The target is a DUF4168 domain-containing protein from Hymenobacteraceae, and the sequence used here may be just one domain of it. Its binding site is mostly helical, mixing leucines, valines and methionines with many arginines and lysines.

Target sequence: MMNTLLKNLLICAGLLLTLAAQGQDLKNNPRLQERLLQVKLREIQKTLMLSDDKMKALTPIYKRYDNEITTIHKNRQVKGQGTNINNLTSEEADKLVVQQLDNAVKMSTVRKNYYSEFKTVLTPQQVMAMFRAEAQIRRRVMMEMRRRLENRTK

The binder is a 64-residue minibinder with two helices and an acidic tail.

Starting design: MPPSKEMQDAYDAMEEAIDKQVEKELKAAGRLETATLEEKVELALKVLYIMFPGYAGNLEDDDF

A model of the two together, with the target as the first chain:
């Protein structure tokens, strides 16, 4: 049991590292990525109760913003996902802490820079609601995917 | 509050893409027939993070 559990954790860690190295190839489904972006935009529109005219103005700004944010998320996932502290040397932990802090700064910087552009279309209250809606969408996706996967017999 | 039809279709599309990738990765590792449900779930969630980073996870920087 213990050796099997450890073996399973090592296999998952190895697969994660392989996926991280190939993350760019996994994003090469542009039709699906565009479809999902449009769904996210419609969820934002519904949540913020935005008119079609405001959504038309927001959409090109949001697409550029979303591209920069998802690039940073990808880099964080590749380097920090699934890390067990007990398996790290001090040098490895140092690198991961610095990288995570650097990515957090990058995320905040992108959001701050795009906030100026978002304000040309949205009120500050609406921008805050948009950021909250994004976070809620991610949480709901994770919960729903976990539910579907755990309910399978295969 | 139930998800919209568009969100349900998005979930279906993401699930299909994730399932194909999980199968590909397990086959490459020689684990397609031996992987447990728990292993498949954990791999699928990691694939979700990689394939759909705009839709994945609760990140610390998401708190507004």
């Amino acid at each position: 049991m213990m050796n099997t559990l450890l073996k399973n954790l090592l296999i998952c860690a190895g697969l994660l590292l392989t996926l991280a190295a190939q993350g760019q190839d996994l994003k090469n489904n542009p039709r699906l990525q565009e479809r999902l972006l449009q769904v996210k935009l419609r969820e934002i529109q519904k949540t913020l109760m935005l008119s079609d005219d405001k959504m038309k103005a927001l959409t090109p700004i949001y697409k550029r913003y979303d591209n920069e944010i998802t690039t940073i998320h990808k880099n964080r996932q590749v380097k920090g996902q699934g890390t067990n502290i007990n398996n790290l040397t001090s040098e490895e932990a140092d690198k991961l802490v610095v990288q995570q802090l650097d990515n957090a700064v990058k995320m905040s910087t992108v959001r701050k820079n795009y906030y100026s552009e978002f304000k040309t279309v949205l009120t500050p209250q609406q921008v805050m609601a948009m950021f909250r809606a994004e976070a809620q969408i991610r949480r709901r996706v994770m919960m729903e995917m976990r539910r579907r996967l755990e309910n399978r017999t295969k | 509050m139930p998800p919209s039809k568009e969100m349900q279709d998005a979930y279906d599309a993401m699930e299909e893409a994730i399932d194909k990738q999980v199968e590909k990765e397990l086959k490459a590792a020689g684990r397609l027939e031996t992987a447990t449900l728990e292993e498949k779930v954990e791999l699928a969630l990691k694939v979700l993070y990689i394939m759909f980073p705009g839709y994945a996870g609760n990140l610390e920087d998401d708190d507004f």

All structures and effects on binding here come from computation, not experiment. Changes are always made in the binder, and the residues it touches belong to the target.

## Mutant 1: Q8Y, M14W, F64W

In the binder's first helix, Gln8 grazes the target's Arg148, and Met14 rests on Leu36 and Val141. At the tail's end, Phe64 lies against Arg111 and Phe131. The sequence containing Q8Y, M14W and F64W is predicted to bind more loosely.

Tyr8 adds little, Trp14 also reaches Met145, and Trp64 trades Arg111 for Arg132. A backbone hydrogen bond from binder Gly54 to target Lys40 disappears. The larger rings may disturb the fit, but none can be singled out.

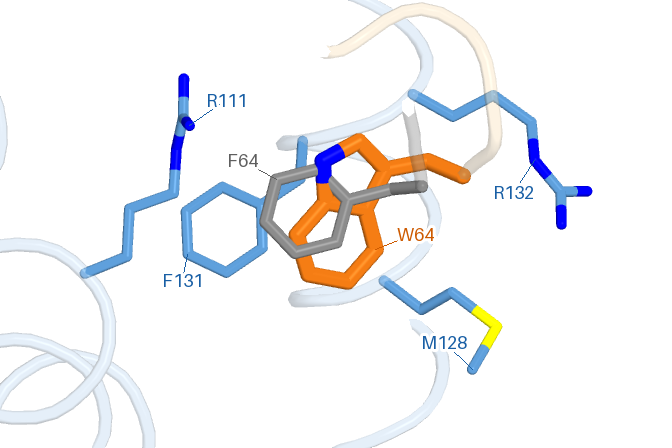
F64W near Arg111, Phe131 and Arg132, with the old side chain gray, the new one orange and target residues blue. Dashes in these pictures mark polar contacts in a single prediction; the discussion ignores those that don't recur across predictions.

## Mutant 2: A13D

Ala13, in the first helix, only brushes the target's Leu32 and Arg35. The A13D variant shows essentially unchanged predicted binding.

Asp13 forms a salt bridge with Arg35, while a few packing contacts come and go elsewhere. Charged groups give up favorable contact with water when they pair, which may cancel the gain.

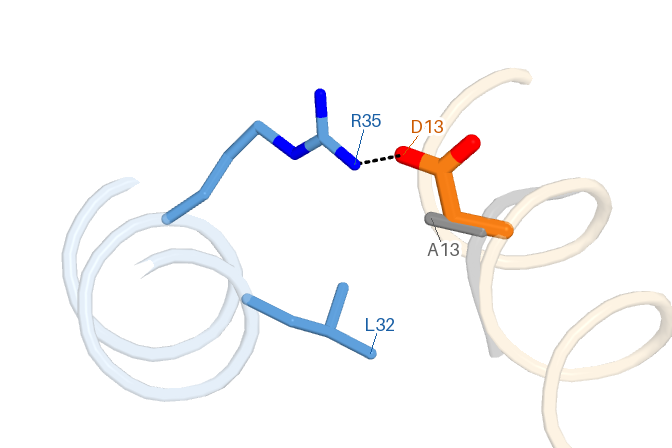
A13D beside the target's Leu32 and Arg35.

## Mutant 3: D9E, F52Y, P53F

Asp9 sits just within reach of the target's Arg35. In the second helix, Phe52 contacts Leu32, Gln33 and Leu36, and Pro53 contacts Thr70. Grafting D9E, F52Y and P53F onto the best design so far greatly loosens its modelled grip.

Glu9 pairs with Arg35, Tyr52 keeps only Leu32, and Phe53 meets Leu36, Arg138 and Val141. The binder shifts and loses its contacts with Glu43. The adjacent ring changes may force this rearrangement, though neither is tested alone.

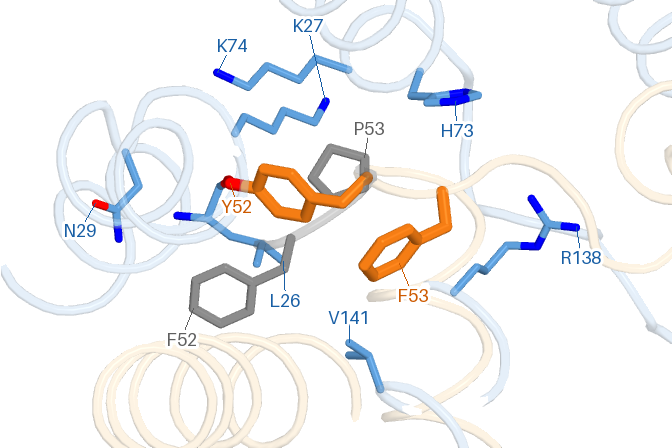
P53F and F52Y, with target residues including Leu26, His73, Arg138 and Val141.

## Mutant 4: E6Q, D19L, I50V

Glu6 and Asp19 form salt bridges with the target's Arg42 and Arg152, respectively, and Ile50 lies against Leu19 and Leu26. Next to the best design so far, the E6Q, D19L, I50V variant is predicted to bind about equally well.

The binder shifts, both bridges go, and Val50 has no lasting partner. The new leucine settles against Arg148, Leu149 and Arg152, perhaps offsetting these losses.

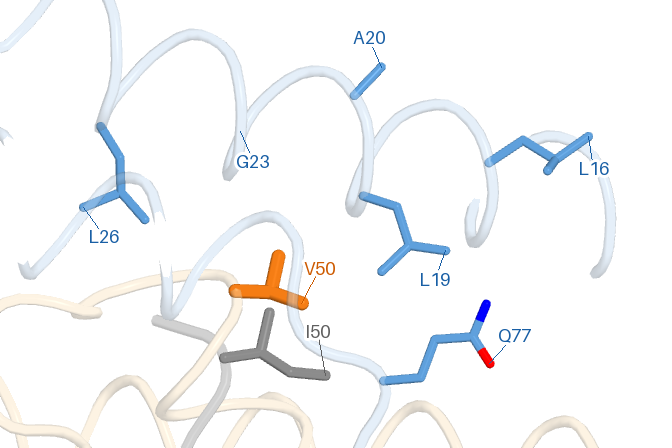
I50V near the target's Leu16, Leu19 and Leu26.

## Mutant 5: M7Y, V41K, G54I

Met7 touches the target's Val39 and Glu43. In the second helix, Val41 touches Leu149 and Glu150, and the backbone of Gly54 hydrogen-bonds to Lys40. The combined M7Y, V41K and G54I change helps predicted binding.

The binder repositions. Tyr7 spans Val39, Arg140 and Val141, Lys41 hydrogen-bonds to the backbone of Glu150 and Arg152, and Ile54 meets Ile69 and His73. Lysine suits the exposed carbonyls at a helix end, and isoleucine offers nonpolar surface that glycine lacks. Any of the three could contribute, and all are carried forward.

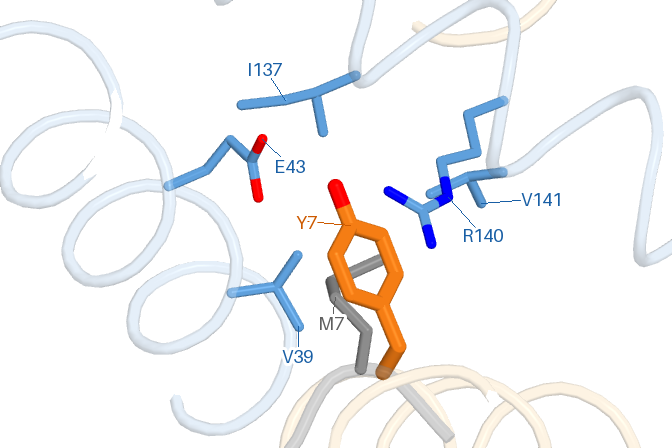
M7Y among the target's Val39, Glu43, Arg140 and Val141.

## Mutant 6: A28M, L48R, F64I

Ala28 has no regular partner. Leu48, in the second helix, sits on the target's Met142, Met145 and Leu149, while Phe64 contacts Phe131 and bonds to Arg132 through its backbone. The model says that A28M, L48R and F64I severely weaken the interface.

Met28 reaches Thr18, but Arg48 loses both methionines and brings positive charge close to Arg146. Ile64 gives up both of the old contacts. Repulsion and a loosened tail are each plausible causes.

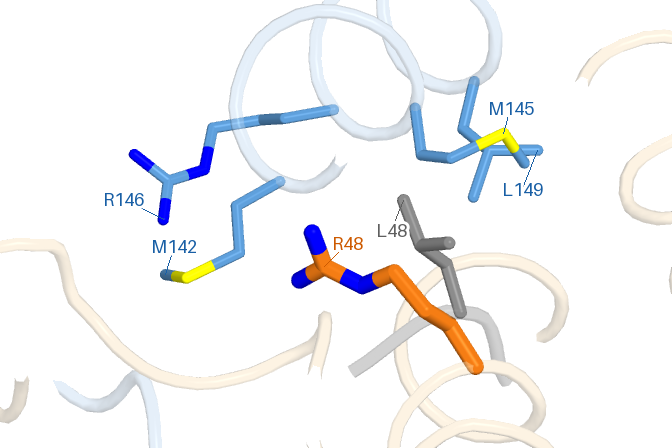
L48R beside the target's Met142, Met145, Arg146 and Leu149.

## Mutant 7: A13D, L37D, L48F

Ala13 skims the target's Leu32 and Arg35, Leu37 contacts Thr153 and Lys154, and Leu48 covers Met142, Met145 and Leu149. The sequence containing A13D, L37D and L48F binds with about the same computed tightness.

Asp13 pairs with Arg35, Asp37 retains Thr153, and Phe48 retains Met145 and Leu149. This oily patch seems to accept another nonpolar residue, although the other changes could mask a cost.

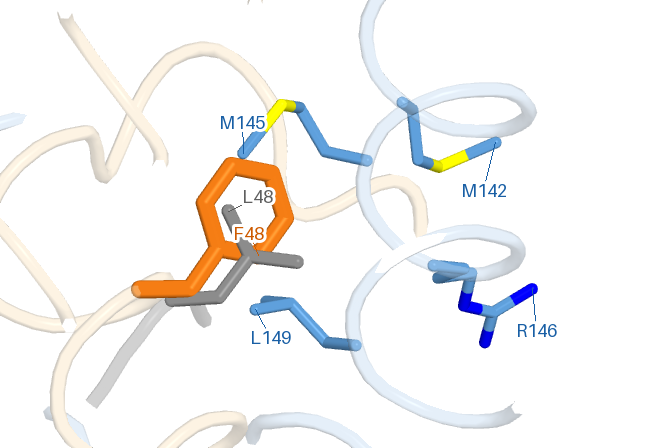
L48F against the target's Met142, Met145 and Leu149.

## Mutant 8: E25S

Glu25, late in the first helix, has no persistent contact in this pose. The E25S variant shows little change in predicted binding.

Ser25 only skirts the target's Leu15, Thr18, Leu19 and Gln22. Neither side chain engages firmly, so there is probably little to lose.

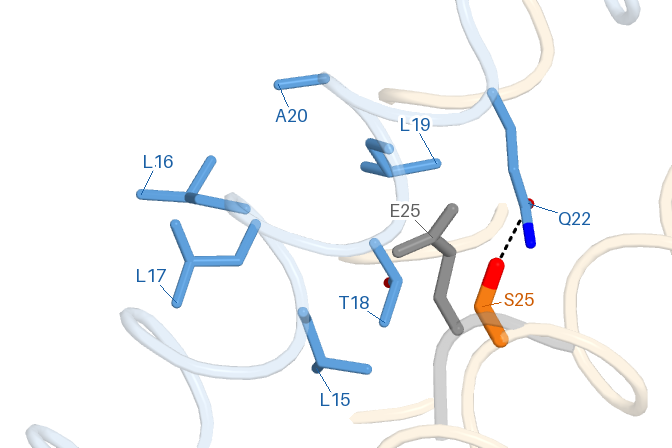
E25S near the target's Leu15, Thr18, Leu19 and Gln22.

## Mutant 9: A13D

This change returns alone, now on the background of mutant 5, where Ala13 lightly touches the target's Leu32 and Arg35. Grafting A13D onto the best design so far leaves its modelled grip much as it was.

Asp13 now bridges to both Arg31 and Arg35. Even two charged partners bring no clear benefit, perhaps because water competes well at the rim of an interface.

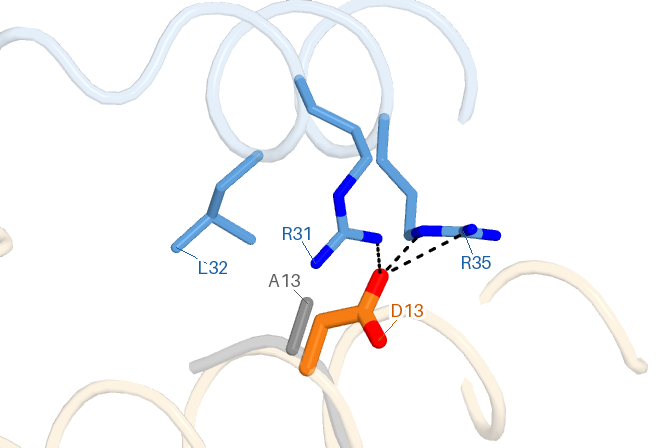
A13D with the target's Arg31, Leu32 and Arg35.

## Mutant 10: Y7F

Tyr7 lies across the target's Val39, Arg140 and Val141. Next to the best design so far, the Y7F variant is expected to bind about as well.

Phe7 keeps Val39 and Arg140, loses Val141, and adds Glu43 and Ile137. The tyrosine hydroxyl appears dispensable.

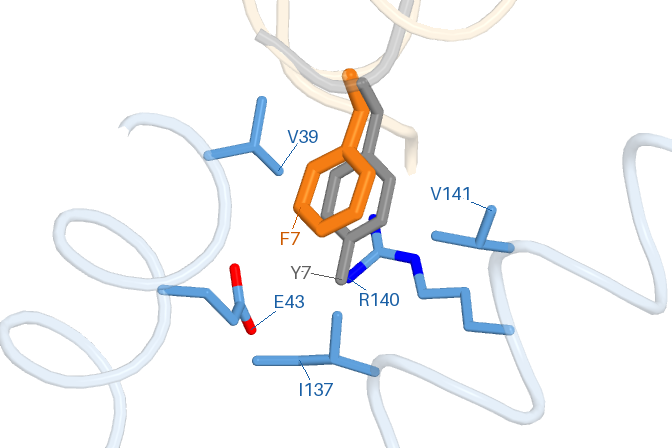
Y7F among the target's Val39, Glu43, Ile137 and Arg140.

## Mutant 11: Y11L

One helical turn along, Tyr11 contacts the target's Val141, Glu144, Met145 and Arg148. The Y11L change is roughly neutral for predicted binding.

Leu11 keeps the same partners. The position apparently needs no aromatic ring, since a smaller nonpolar side chain covers the same ground.

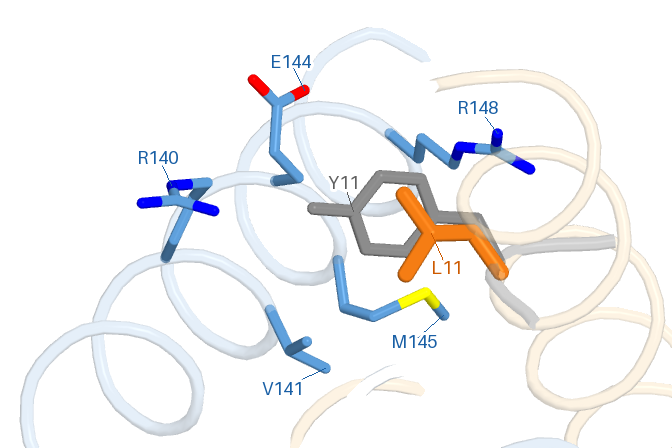
Y11L against the target's Val141, Glu144, Met145 and Arg148.

## Mutant 12: Q21N, I50Y, I54H

Gln21 grazes the target's Asp25, Ile50 grazes Gln22 and Val78, and Ile54 rests on Ile69 and His73. According to the model, Q21N, I50Y and I54H leave the interface about as strong as before.

Asn21 meets Leu19, Tyr50 meets Ala20 and Val78, and His54 keeps only His73. These positions may be permissive, or small gains and losses may cancel.

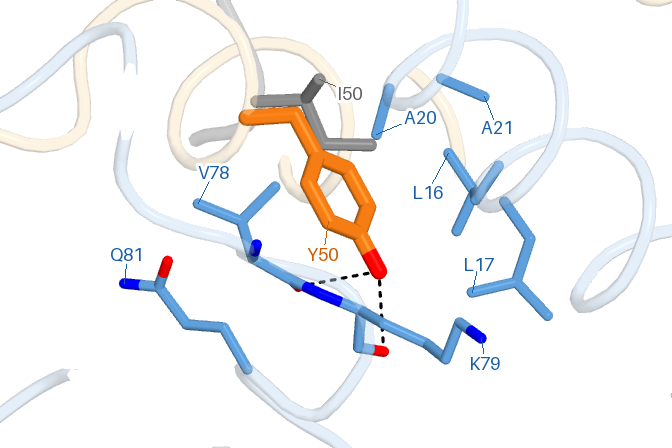
I50Y near the target's Ala20, Val78 and Gln81.

## Mutant 13: Y7H

The starting point is again Tyr7, on the target's Val39, Arg140 and Val141. The sequence containing Y7H is predicted to bind about as tightly.

His7 keeps Val39 and exchanges the other contacts for packing and a hydrogen bond with Glu43. Three different rings perform alike here, suggesting that this partly polar surface can be satisfied in several ways.

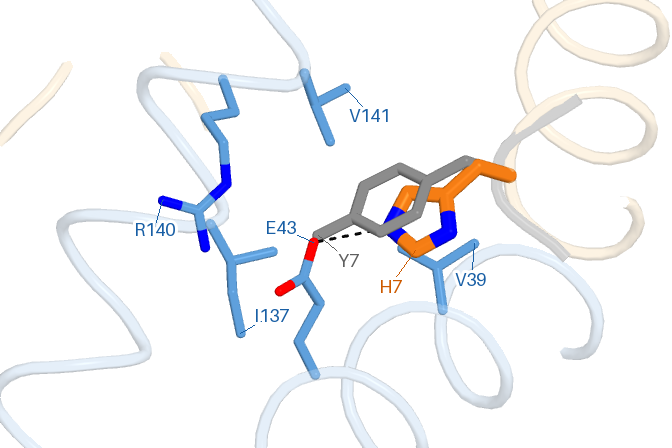
Y7H among the target's Val39, Glu43, Arg140 and Val141.

## Mutant 14: P53K

Pro53, near the end of the second helix, leans on the target's His73. The P53K variant shows better predicted binding.

Lys53 lies against Gln81 and hydrogen-bonds to it, while its backbone bonds to Arg76. The binder shifts: its Ser4 engages the target's Arg42, and its Phe52 leaves Leu32 and Leu36. Lysine's flexible, polar side chain probably suits this loop, and removing proline frees the backbone. This single change earns the credit and is carried forward.

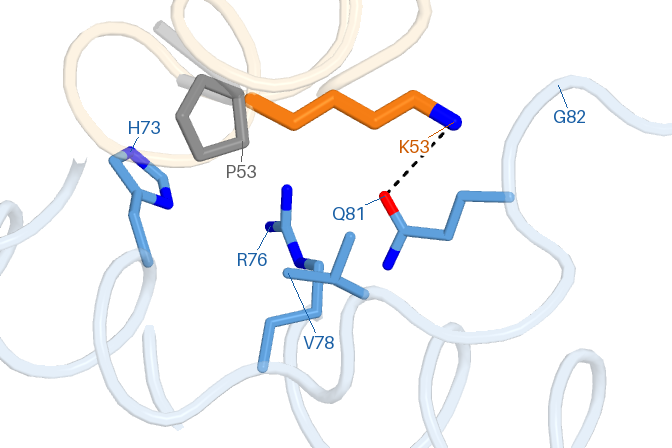
P53K near the target's His73, Arg76 and Gln81.

## Mutant 15: L48Y, Y49H, D62H

Leu48 now contacts the target's Met142, Met145, Arg146 and Leu149. Tyr49 rests on Met142 and Arg146, hydrogen-bonding to the latter, and the tail's Asp62 brushes Arg111 and Arg138. Grafting L48Y, Y49H and D62H onto the best design so far sharply loosens its computed grip.

Tyr48 keeps only Met145 and Leu149, His49 disengages, and His62 meets Arg111 and Phe131. Phe48 had the same partners as Tyr48 in a mutant that held up. The added hydroxyl, the loss of Tyr49 or the lost negative charge may therefore matter more than ring size.

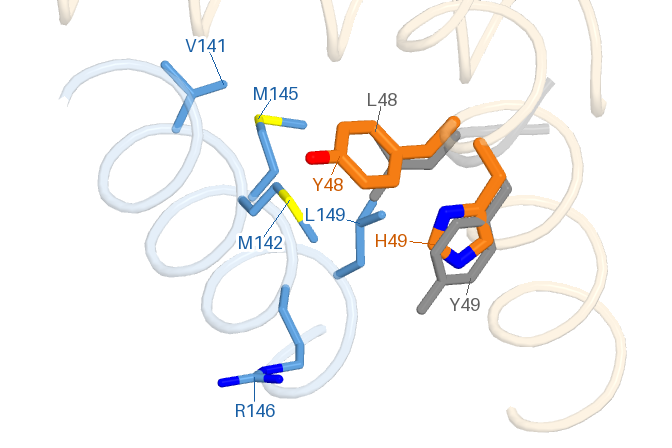
L48Y and Y49H beside the target's Met142, Met145, Arg146 and Leu149.

## Mutant 16: Y55Q

Tyr55 nestles among the target's Leu26, Lys27, Asn29, Leu32, Gln33, Leu36 and Lys74, hydrogen-bonding to the backbone of the first three. Next to the best design so far, the Y55Q variant is predicted to bind worse.

Gln55 holds no stable contact. Although it can form hydrogen bonds, it probably lacks the reach and broad ring surface needed to fill this pocket.

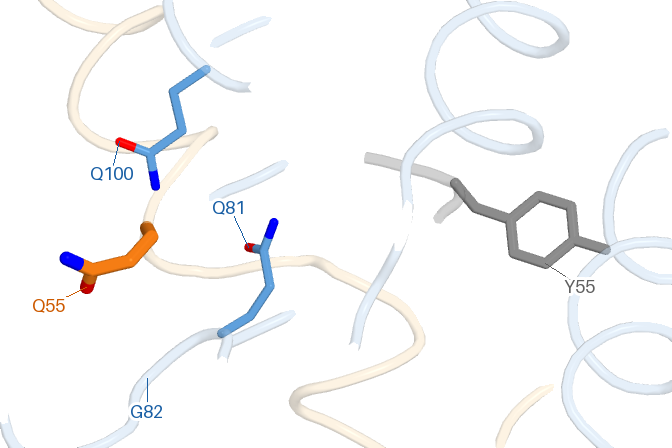
Y55Q, with the old binder laid onto the new pose and the target's Gln81, Gly82 and Gln100 drawn.

## What this target wants

The best design overall is mutant 14, carrying M7Y, V41K, P53K and G54I. It is predicted to bind far better than the starting design, and its interface is modelled with confidence.

Final design: MPPSKEYQDAYDAMEEAIDKQVEKELKAAGRLETATLEEKKELALKVLYIMFKIYAGNLEDDDF

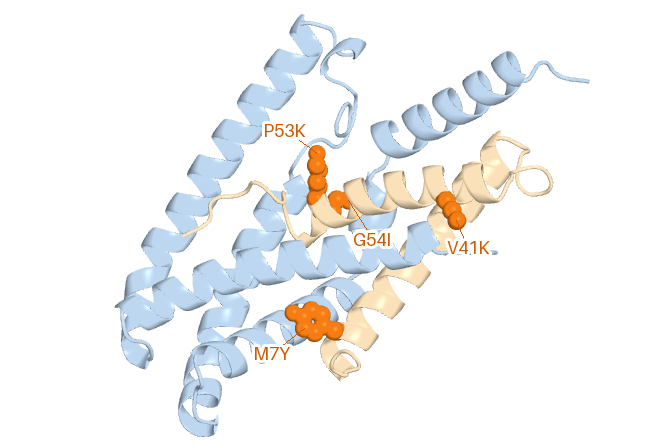
The final complex, with the target pale blue, the binder pale orange and side chains that differ from the start as orange spheres.

The predictions favor nonpolar side chains at binder positions 11, 14, 45, 48 and 52, covering the target helix that carries Val141, Met142, Met145 and Leu149. Tyrosine or leucine serves at 11, and tyrosine, phenylalanine or histidine at 7. The clearest single-change evidence supports lysine over proline at 53 and tyrosine over glutamine at 55. Lys41, Tyr49 and Phe64 also look worth keeping, though they are tested only in combinations.

Acidic binder residues at 6, 12, 15, 19 and 63 complement the target's arginines, but extra salt bridges from position 13 bring no predicted gain. The predictions also caution against arginine or tyrosine at 48, replacing Phe64, and the paired F52Y and P53F changes, although each of these warnings comes from mutants with several changes at once.